The starting design is an antibody Fv against a luciferase domain-containing protein, of which the sequence here may be a single domain.

Target: MTLALRALAQLATWPDLVQAVPSCGLGQAVSSAQGEIAHFHSDRDVDLRLTTHAIRHFAKDLKSTGAIRIVPGSQWVTIRLDAASDVDLLLTLVSVALQARQSWPDPADRPVFGCNDQRGAGFVSADTSGM

Starting design: VH: QVQLVQSGAEVKKPGASVKVSCKASGYTFTEDDTHWVRQAPGQGLEWMGWIDPSSGGTNYAQKVQGRVTMTADTSTSTAYMDLRSLRSDDTAVYYCARLDWTEPDDVWGQGTTVTVSS VL: DIVMTQTPLSLSVTPGQPASISCKSSQSLLDEDGEILLYWYLQKPGQPPQLLIYEGSERYSGVPDRFSGSGSGTDFTLKISRVEAEDVGIYYCMQFAQFPYTFGQGTKVEIK

A model of the two together, with the target as the first chain:
Amino acid sequence: MTLALRALAQLATWPDLVQAVPSCGLGQAVSSAQGEIAHFHSDRDVDLRLTTHAIRHFAKDLKSTGAIRIVPGSQWVTIRLDAASDVDLLLTLVSVALQARQSWPDPADRPVFGCNDQRGAGFVSADTSGM
Amino acid sequence: QVQLVQSGAEVKKPGASVKVSCKASGYTFTEDDTHWVRQAPGQGLEWMGWIDPSSGGTNYAQKVQGRVTMTADTSTSTAYMDLRSLRSDDTAVYYCARLDWTEPDDVWGQGTTVTVSS
Amino acid sequence: DIVMTQTPLSLSVTPGQPASISCKSSQSLLDEDGEILLYWYLQKPGQPPQLLIYEGSERYSGVPDRFSGSGSGTDFTLKISRVEAEDVGIYYCMQFAQFPYTFGQGTKVEIK
């Protein structure tokens, strides 16, 4: 079982979440009543919608994990799942994303820039050549 | 005292390559992307790409895709930009920068002049 | 790519007088959270660029309050209420809403 499938299996037990086709068309989405929370684009790469407020508030902690890519101008972060502890981090951040969406709901009339993968801004090739 | 210190000026012929170094100090190098921006003589600024030192992941502007390689050495806190198949229109000052919009904080290197003359 | 258009490309200003620089983007720079994805930079002669204004209107640390940014959507303005000799240089707007990140052409500000 891939780390992404493990994460999806655990999120499937959460009563406030549903799984669907992502708005970007690639992979699997996890959504709440307030909208999309995560896009699973591969066995290892997940785009997570944290909101700009949460990203700015937690920026140093997010950067220190080594597993999270912050993209300038994006309300999404990209998480690389390389170990079981990264799944635990993802599950924690889904909880943060759910709370952030309740505190700072999306305005209905604002433009949407899409997830990091749709913008071409996620992880651009993991370096597998040297290891 | 956050600093980015770049390697010295280079003069190259068309078809050659150049590797510019950018040594970081005063911040945790692995926590922030290093961006590369160039400026041709009398011209504006052009973003070239970034490298994430923690993962080695990169994103390159399409105009330089295929000719540029950005790398990072975390043991020396040094980013590198290698530009190949040089052309006369690659003559520019090349800057490295930490562009942290989340806390907003900006640090720029002093610039490295690369002259490509035929 | 998002095209950033600055006007004017050059300003010659009497010391103590105001200056105003326009930046227009080919696409909206407003994100879903209400953030304006536009920075203003100053490049003084012989120096790298330095951040002046972030999020369209917020002054970076240490930037004097004679600098102000305004605008939304696609139309942005940088104002200098009273130009001083240290303000000479080239001003750039930059967007980070879409890769590749792009700059305006620059506006050169000189003292008469």

Numbering runs sequentially along each chain. Binder residues are marked heavy or light, and unmarked residues belong to the target. All structures and outcomes here come from computation, not from measurement.

The design sets acidic loops against a basic surface. Heavy D32 and heavy D100 form salt bridges with K63, heavy D33 with R69, light E32 with R49, and light E55 with R56. Heavy W101 lies against T52, R56 and the V71 to G73 loop, while light D31 and light D33 hydrogen-bond to T52.

## Trial 1

What follows from W to M at heavy position 101 and D to Y at light position 31? Predicted binding is far weaker, so both are dropped. The variant cannot be placed reliably. Losing the broad CDR-H3 ring or the CDR-L1 aspartate's hydrogen bond to T52 could each be responsible.

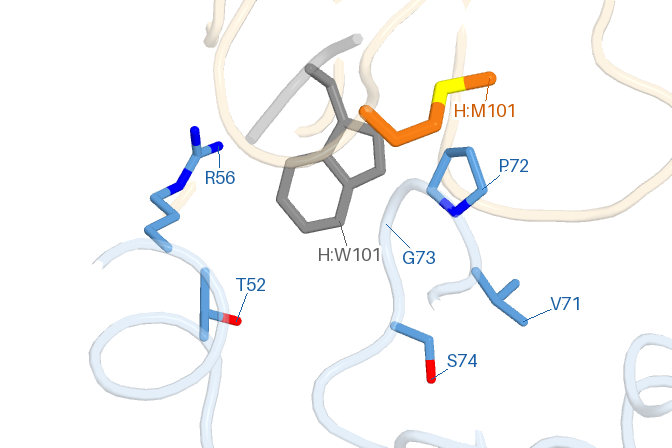
W to M at heavy 101 is overlaid on the earlier pose near T52, R56 and P72, with the old side chain gray, the new orange and target residues blue. In every panel, a dashed line is a polar contact in that particular model; the description keeps to bonds found in a majority of the models.

## Trial 2

How does the design fare with L to G at light position 29 and F to Y at light position 99? It is predicted to bind far worse, and the start remains the current lead. Light F99 rested on A121, light L29 had no lasting contact, and the new placement is uncertain. Glycine may loosen CDR-L1, but the contacts do not settle the cause.

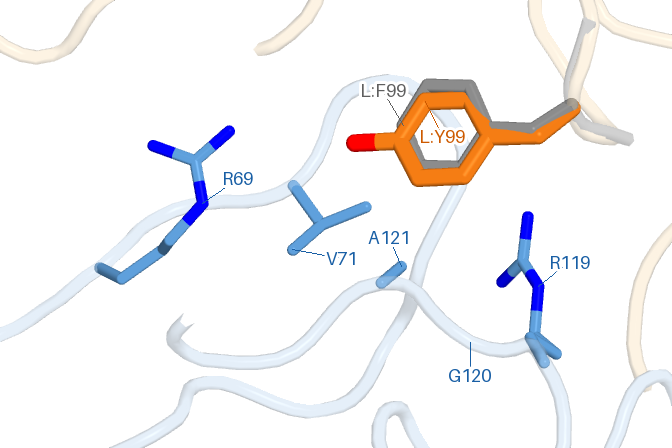
F to Y at light 99 is overlaid on the earlier pose near V71 and A121.

## Trial 3

What about G to E at heavy position 57 and P to D at heavy position 104? The pair is computed to be favorable and joins the current lead. In CDR-H2, heavy G57 only grazed V124 and S125, whereas glutamate forms salt bridges with R69 and R80. In CDR-H3, aspartate replaces an unengaged proline and pairs with R56. Heavy W101 also reaches I55, though heavy D33 loses R69. Matching acids to arginines plausibly explains the gain.

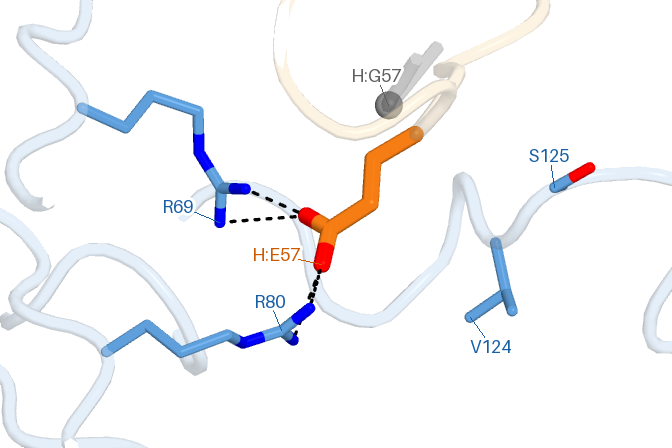
G to E at heavy 57 appears with R69, R80 and V124.

## Trial 4

What happens with E to D at light position 32 and E to V at light position 35? Together they are predicted to be very harmful, and neither is kept. Light E32 paired with R49, and light E35 with R56. No dependable pose emerges, so the effects of shortening one acid and removing the other cannot be separated.

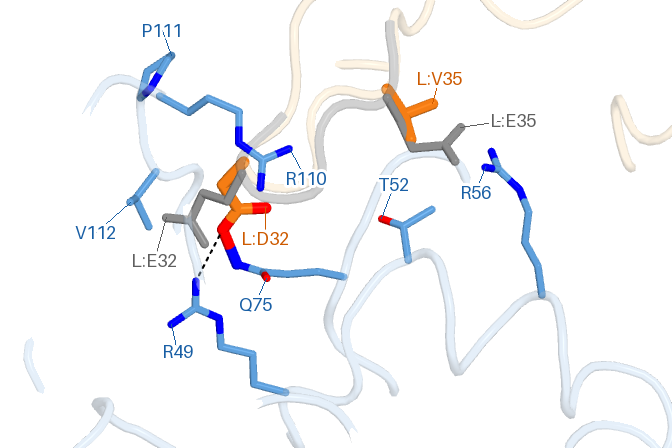
E to D at light 32 and E to V at light 35 appear with R49, R56 and Q75.

## Trial 5

How do W to Q at heavy position 50, E to F at light position 32 and D to S at light position 33 combine? Predicted binding is much weaker, and the current lead stands. Heavy W50 lay against R69, light E32 paired with R49, and light D33 hydrogen-bonded to T52 and Q75. Disturbing both chains' footholds may explain why the variant has no clear placement.

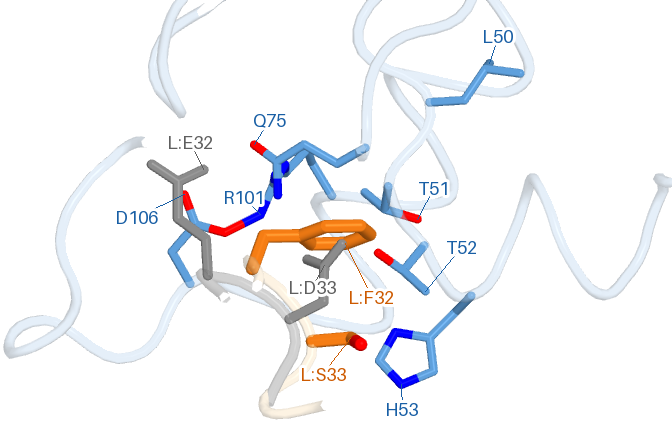
E to F at light 32 and D to S at light 33 are overlaid on the earlier pose near T52 and Q75.

## Trial 6

What if E to D at light position 32 comes with A to V at light position 97? This variant is predicted to bind better and becomes the current lead.

The pose shifts. Light E32 paired with R49 but sat near the like-charged D106. The shorter light D32 pairs with R119, hydrogen-bonds to the G73 and Q75 backbones, and nestles against S74 and F113. Light A97 had contacted F113 and R119, while valine just brushes P72. The same aspartate featured in trial 4, so the accompanying substitution evidently matters.

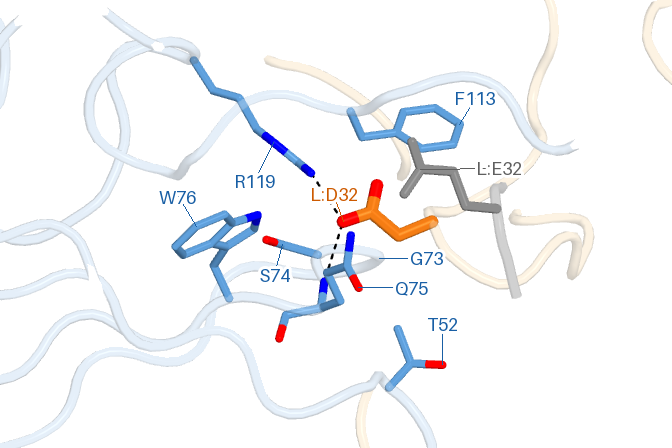
E to D at light 32 appears with G73, Q75 and R119, the old binder overlaid on the new pose.

## Trial 7

What do T to E at heavy position 58 and T to E at heavy position 102 do? They are computed to be strongly unfavorable and are discarded. Heavy E58 newly touches A126, and heavy E102 turns a hydrogen bond with K63 into a salt bridge. However, heavy W101 loses T52 and G73, and light D33 loses R110. The added contacts may come at the expense of the surrounding fit.

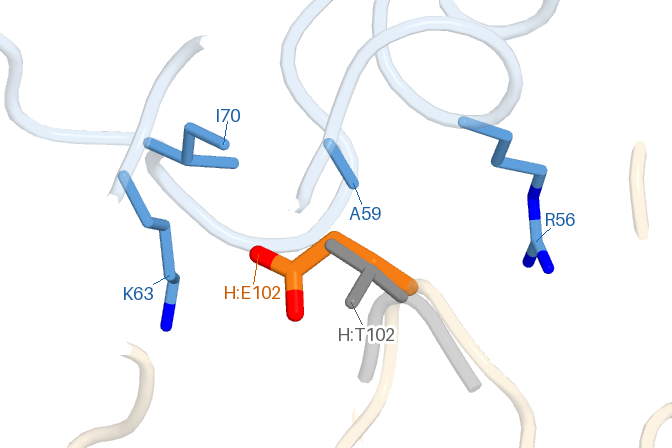
T to E at heavy 102 appears with A59, K63 and I70.

## Trial 8

What comes of D to S at light position 32, E to D at light position 55 and Y to A at light position 101? The design is predicted to bind much worse, leaving the current lead unchanged. Its pose is unresolved, but serine lacks the charge that met R119, aspartate may fall short of R56, and alanine lacks the ring that lay on P72.

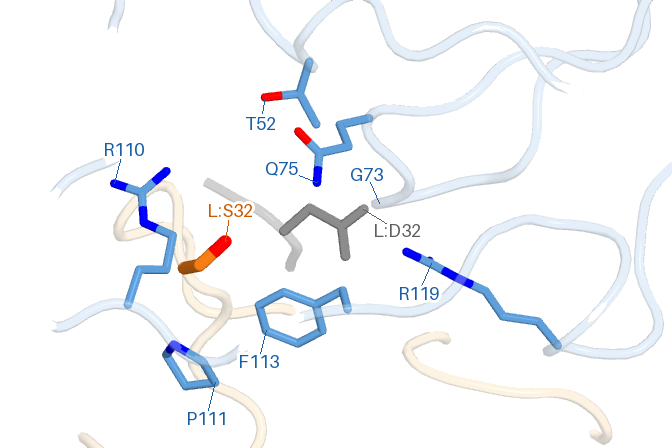
D to S at light 32 is overlaid on the earlier pose near Q75 and R119.

## Trial 9

How about S to V at heavy position 55, T to Q at heavy position 102 and D to Q at light position 32? The set is predicted to be very harmful and is not kept. In a shifted pose, heavy V55 gains G66, R69 and F123, and heavy Q102 touches R56 instead of bonding to K63. Light Q32 still meets Q75 and F113 but loses the aspartate's hydrogen bonds and salt bridge. The extra packing apparently cannot offset the polar losses.

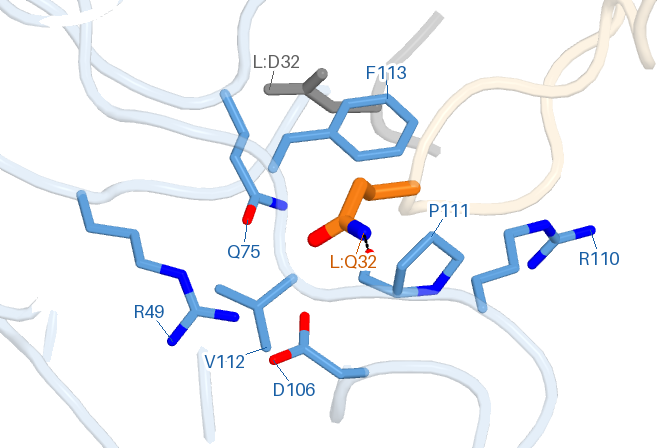
D to Q at light 32 appears with Q75 and F113.

## Trial 10

What is the effect of E to D at heavy position 31, L to D at light position 30 and F to Y at light position 99? Predicted binding is stronger, and all three enter the current lead. Heavy D31 touches K63 and S64 as glutamate did, and light position 30 still has no regular partner. Light Y99 settles against P72, where phenylalanine had no persistent contact. That packing may help, as may extra negative charge near a basic target, but neither is tested alone.

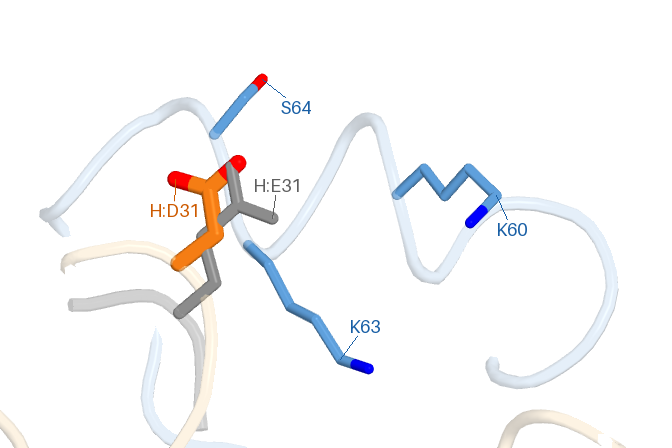
E to D at heavy 31 appears with K60, K63 and S64.

## Trial 11

Where do E to N at heavy position 57, T to Q at heavy position 102 and D to V at light position 32 take the design? The result is computed to be highly unfavorable, so the current lead stays. The acids that paired with R69 and R119 are gone, along with the threonine that bonded to K63. Lost charge pairing is a plausible cause, though there is no trustworthy pose to inspect.

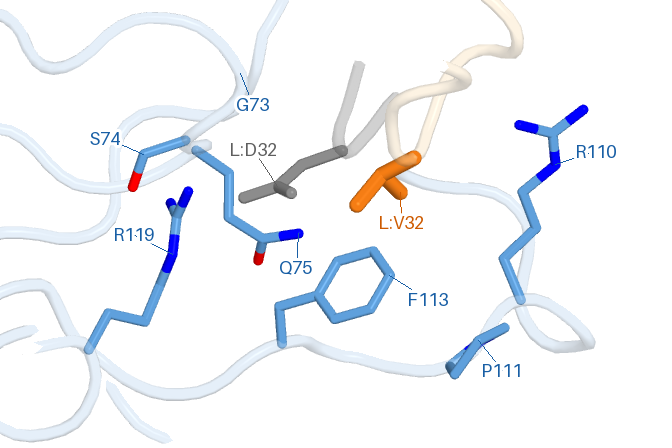
D to V at light 32 appears with G73, Q75 and R119.

## Trial 12

What happens with D to Y at heavy position 52 and E to Y at heavy position 57? Predicted binding is far weaker, and the acids are retained. Both formed salt bridges with R69. Heavy Y52 instead hydrogen-bonds to the K63 backbone, while heavy Y57 bonds to R80 and leans on F123. Neutral rings seem a poor exchange for charge around R69.

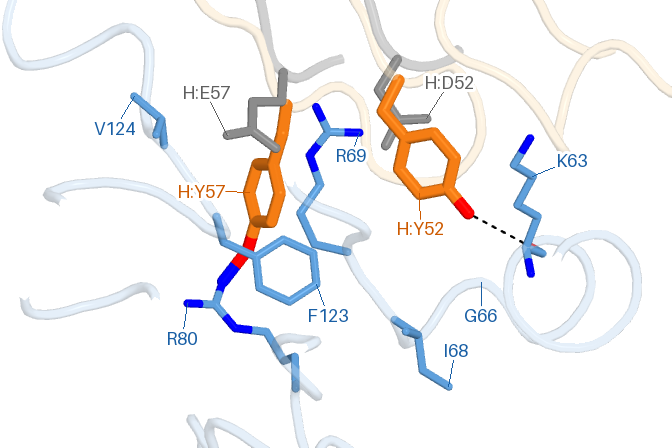
D to Y at heavy 52 and E to Y at heavy 57 appear with K63, R69, R80 and F123.

## Trial 13

How do D to K at heavy position 33 and D to E at heavy position 100 fare? They are predicted to be severely harmful and are set aside. The aspartates paired with R69 and K63 respectively. Lysine may repel R69, and the longer glutamate may fit K63 poorly, but the variant's placement is too uncertain to tell.

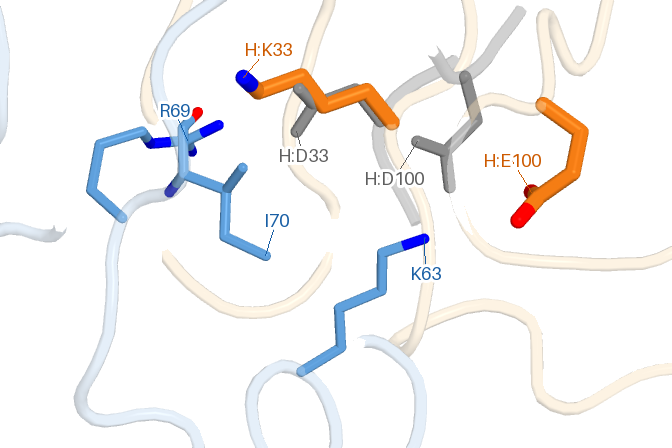
D to K at heavy 33 and D to E at heavy 100 are overlaid on the earlier pose near K63 and R69.

## Trial 14

What about D to Y at heavy position 32, D to P at heavy position 104 and E to V at light position 35? The combination is predicted to be helpful and becomes the current lead. Heavy Y32 lies against K63 in place of a salt bridge, and light V35 rests on R56 where glutamate had bonded to H53. Heavy D104 no longer had a stable partner, and the restored proline has none. Lysine and arginine have long hydrocarbon stems, which may suit these uncharged neighbours while other acids meet their charges.

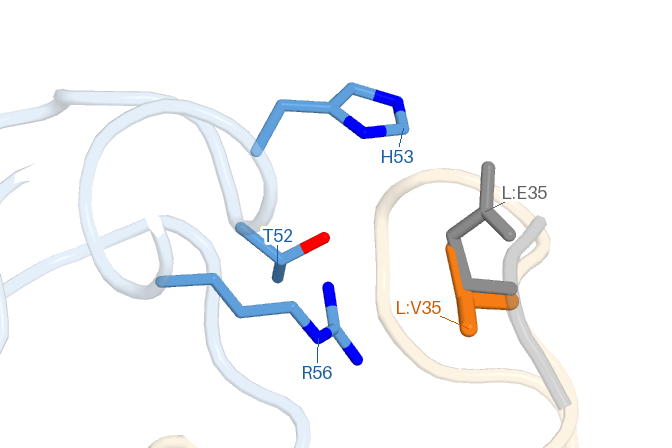
E to V at light 35 appears with T52, H53 and R56.

## Trial 15

What follows from Y to D at heavy position 32, E to G at heavy position 57 and G to V at light position 56? The variant is predicted to bind far worse and is dropped. Heavy D32 regains its K63 salt bridge, but heavy G57 gives up F123 and V124 and only skims S125. Light position 56 makes no consistent contact either way. The lost glutamate may matter, as may heavy T102 and heavy E103 losing bonds to K63 and K60 respectively.

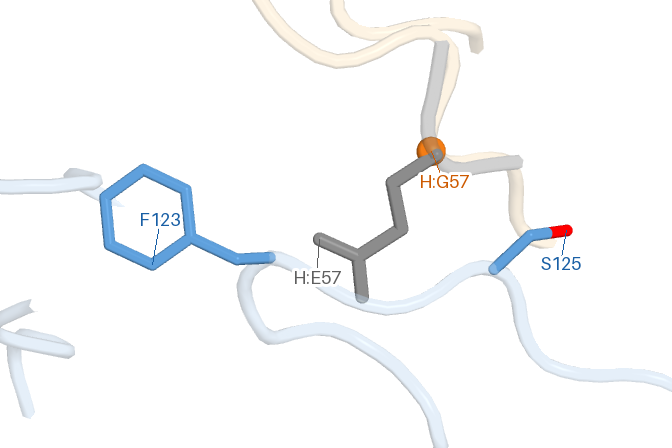
E to G at heavy 57 appears with F123 and S125, the old binder overlaid on the new pose.

## Trial 16

What do D to T at light position 32 and E to W at light position 55 bring? Predicted binding is much weaker, and neither is carried forward. They remove acids that paired with R119 and R56, and tryptophan adds considerable bulk. Either could explain why no convincing pose is found.

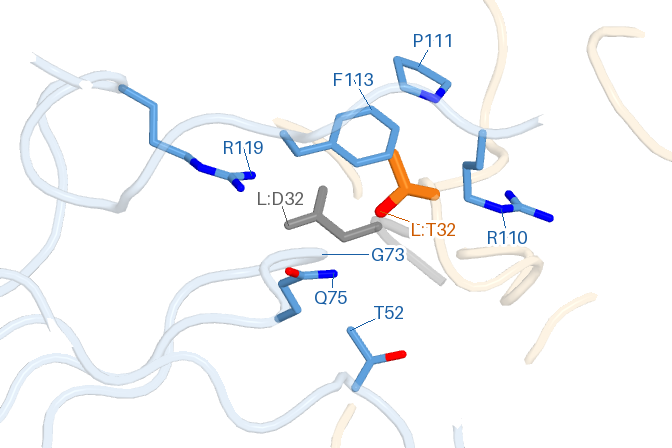
D to T at light 32 is overlaid on the earlier pose near Q75, F113 and R119.

## What the predictions favor

The best design overall comes from trial 14 and is predicted to bind far better than the start, with a confidently modelled interface. Its new residues are heavy D31, Y32 and E57, and light D30, D32, V35, V97 and Y99.

Final design: VH: QVQLVQSGAEVKKPGASVKVSCKASGYTFTDYDTHWVRQAPGQGLEWMGWIDPSSGETNYAQKVQGRVTMTADTSTSTAYMDLRSLRSDDTAVYYCARLDWTEPDDVWGQGTTVTVSS VL: DIVMTQTPLSLSVTPGQPASISCKSSQSLDDDDGVILLYWYLQKPGQPPQLLIYEGSERYSGVPDRFSGSGSGTDFTLKISRVEAEDVGIYYCMQFVQYPYTFGQGTKVEIK

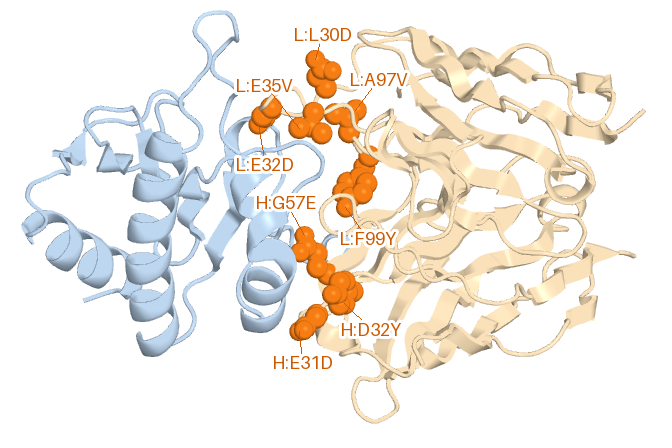
The whole final complex shows the target in pale blue and the binder in pale orange, with side chains that differ from the start as orange spheres.

The predictions favor an aromatic centre surrounded by well-placed acids, although substitutions always came in groups, so each position's role is inferred. Heavy W101 spreads across T52, I55, R56 and I70 to P72. Light Y99 and light Y101 add rings against P72, and heavy W50 covers R69.

Around them, heavy D33 and heavy D52 pair with R69, heavy D100 with K63, heavy E103 with K60 and K63, and light D31 and light E55 with R56. Light D32 offers a short acid that fits the G73 to Q75 loop and reaches R119, while light D33 bonds to T52. Heavy E57 extends to F123 and V124, and the small, polar heavy T102 bonds to K63. Where acids already meet K63 and R56, uncharged packing from heavy Y32 and light V35 is accommodated.

The predictions disfavor combinations that remove the central rings, neutralize light position 32 or the CDR-H2 acids, lengthen heavy position 102, or put a positive charge beside R69. They favor a new contact mainly when the fit of heavy W101 and CDR-L1 survives it.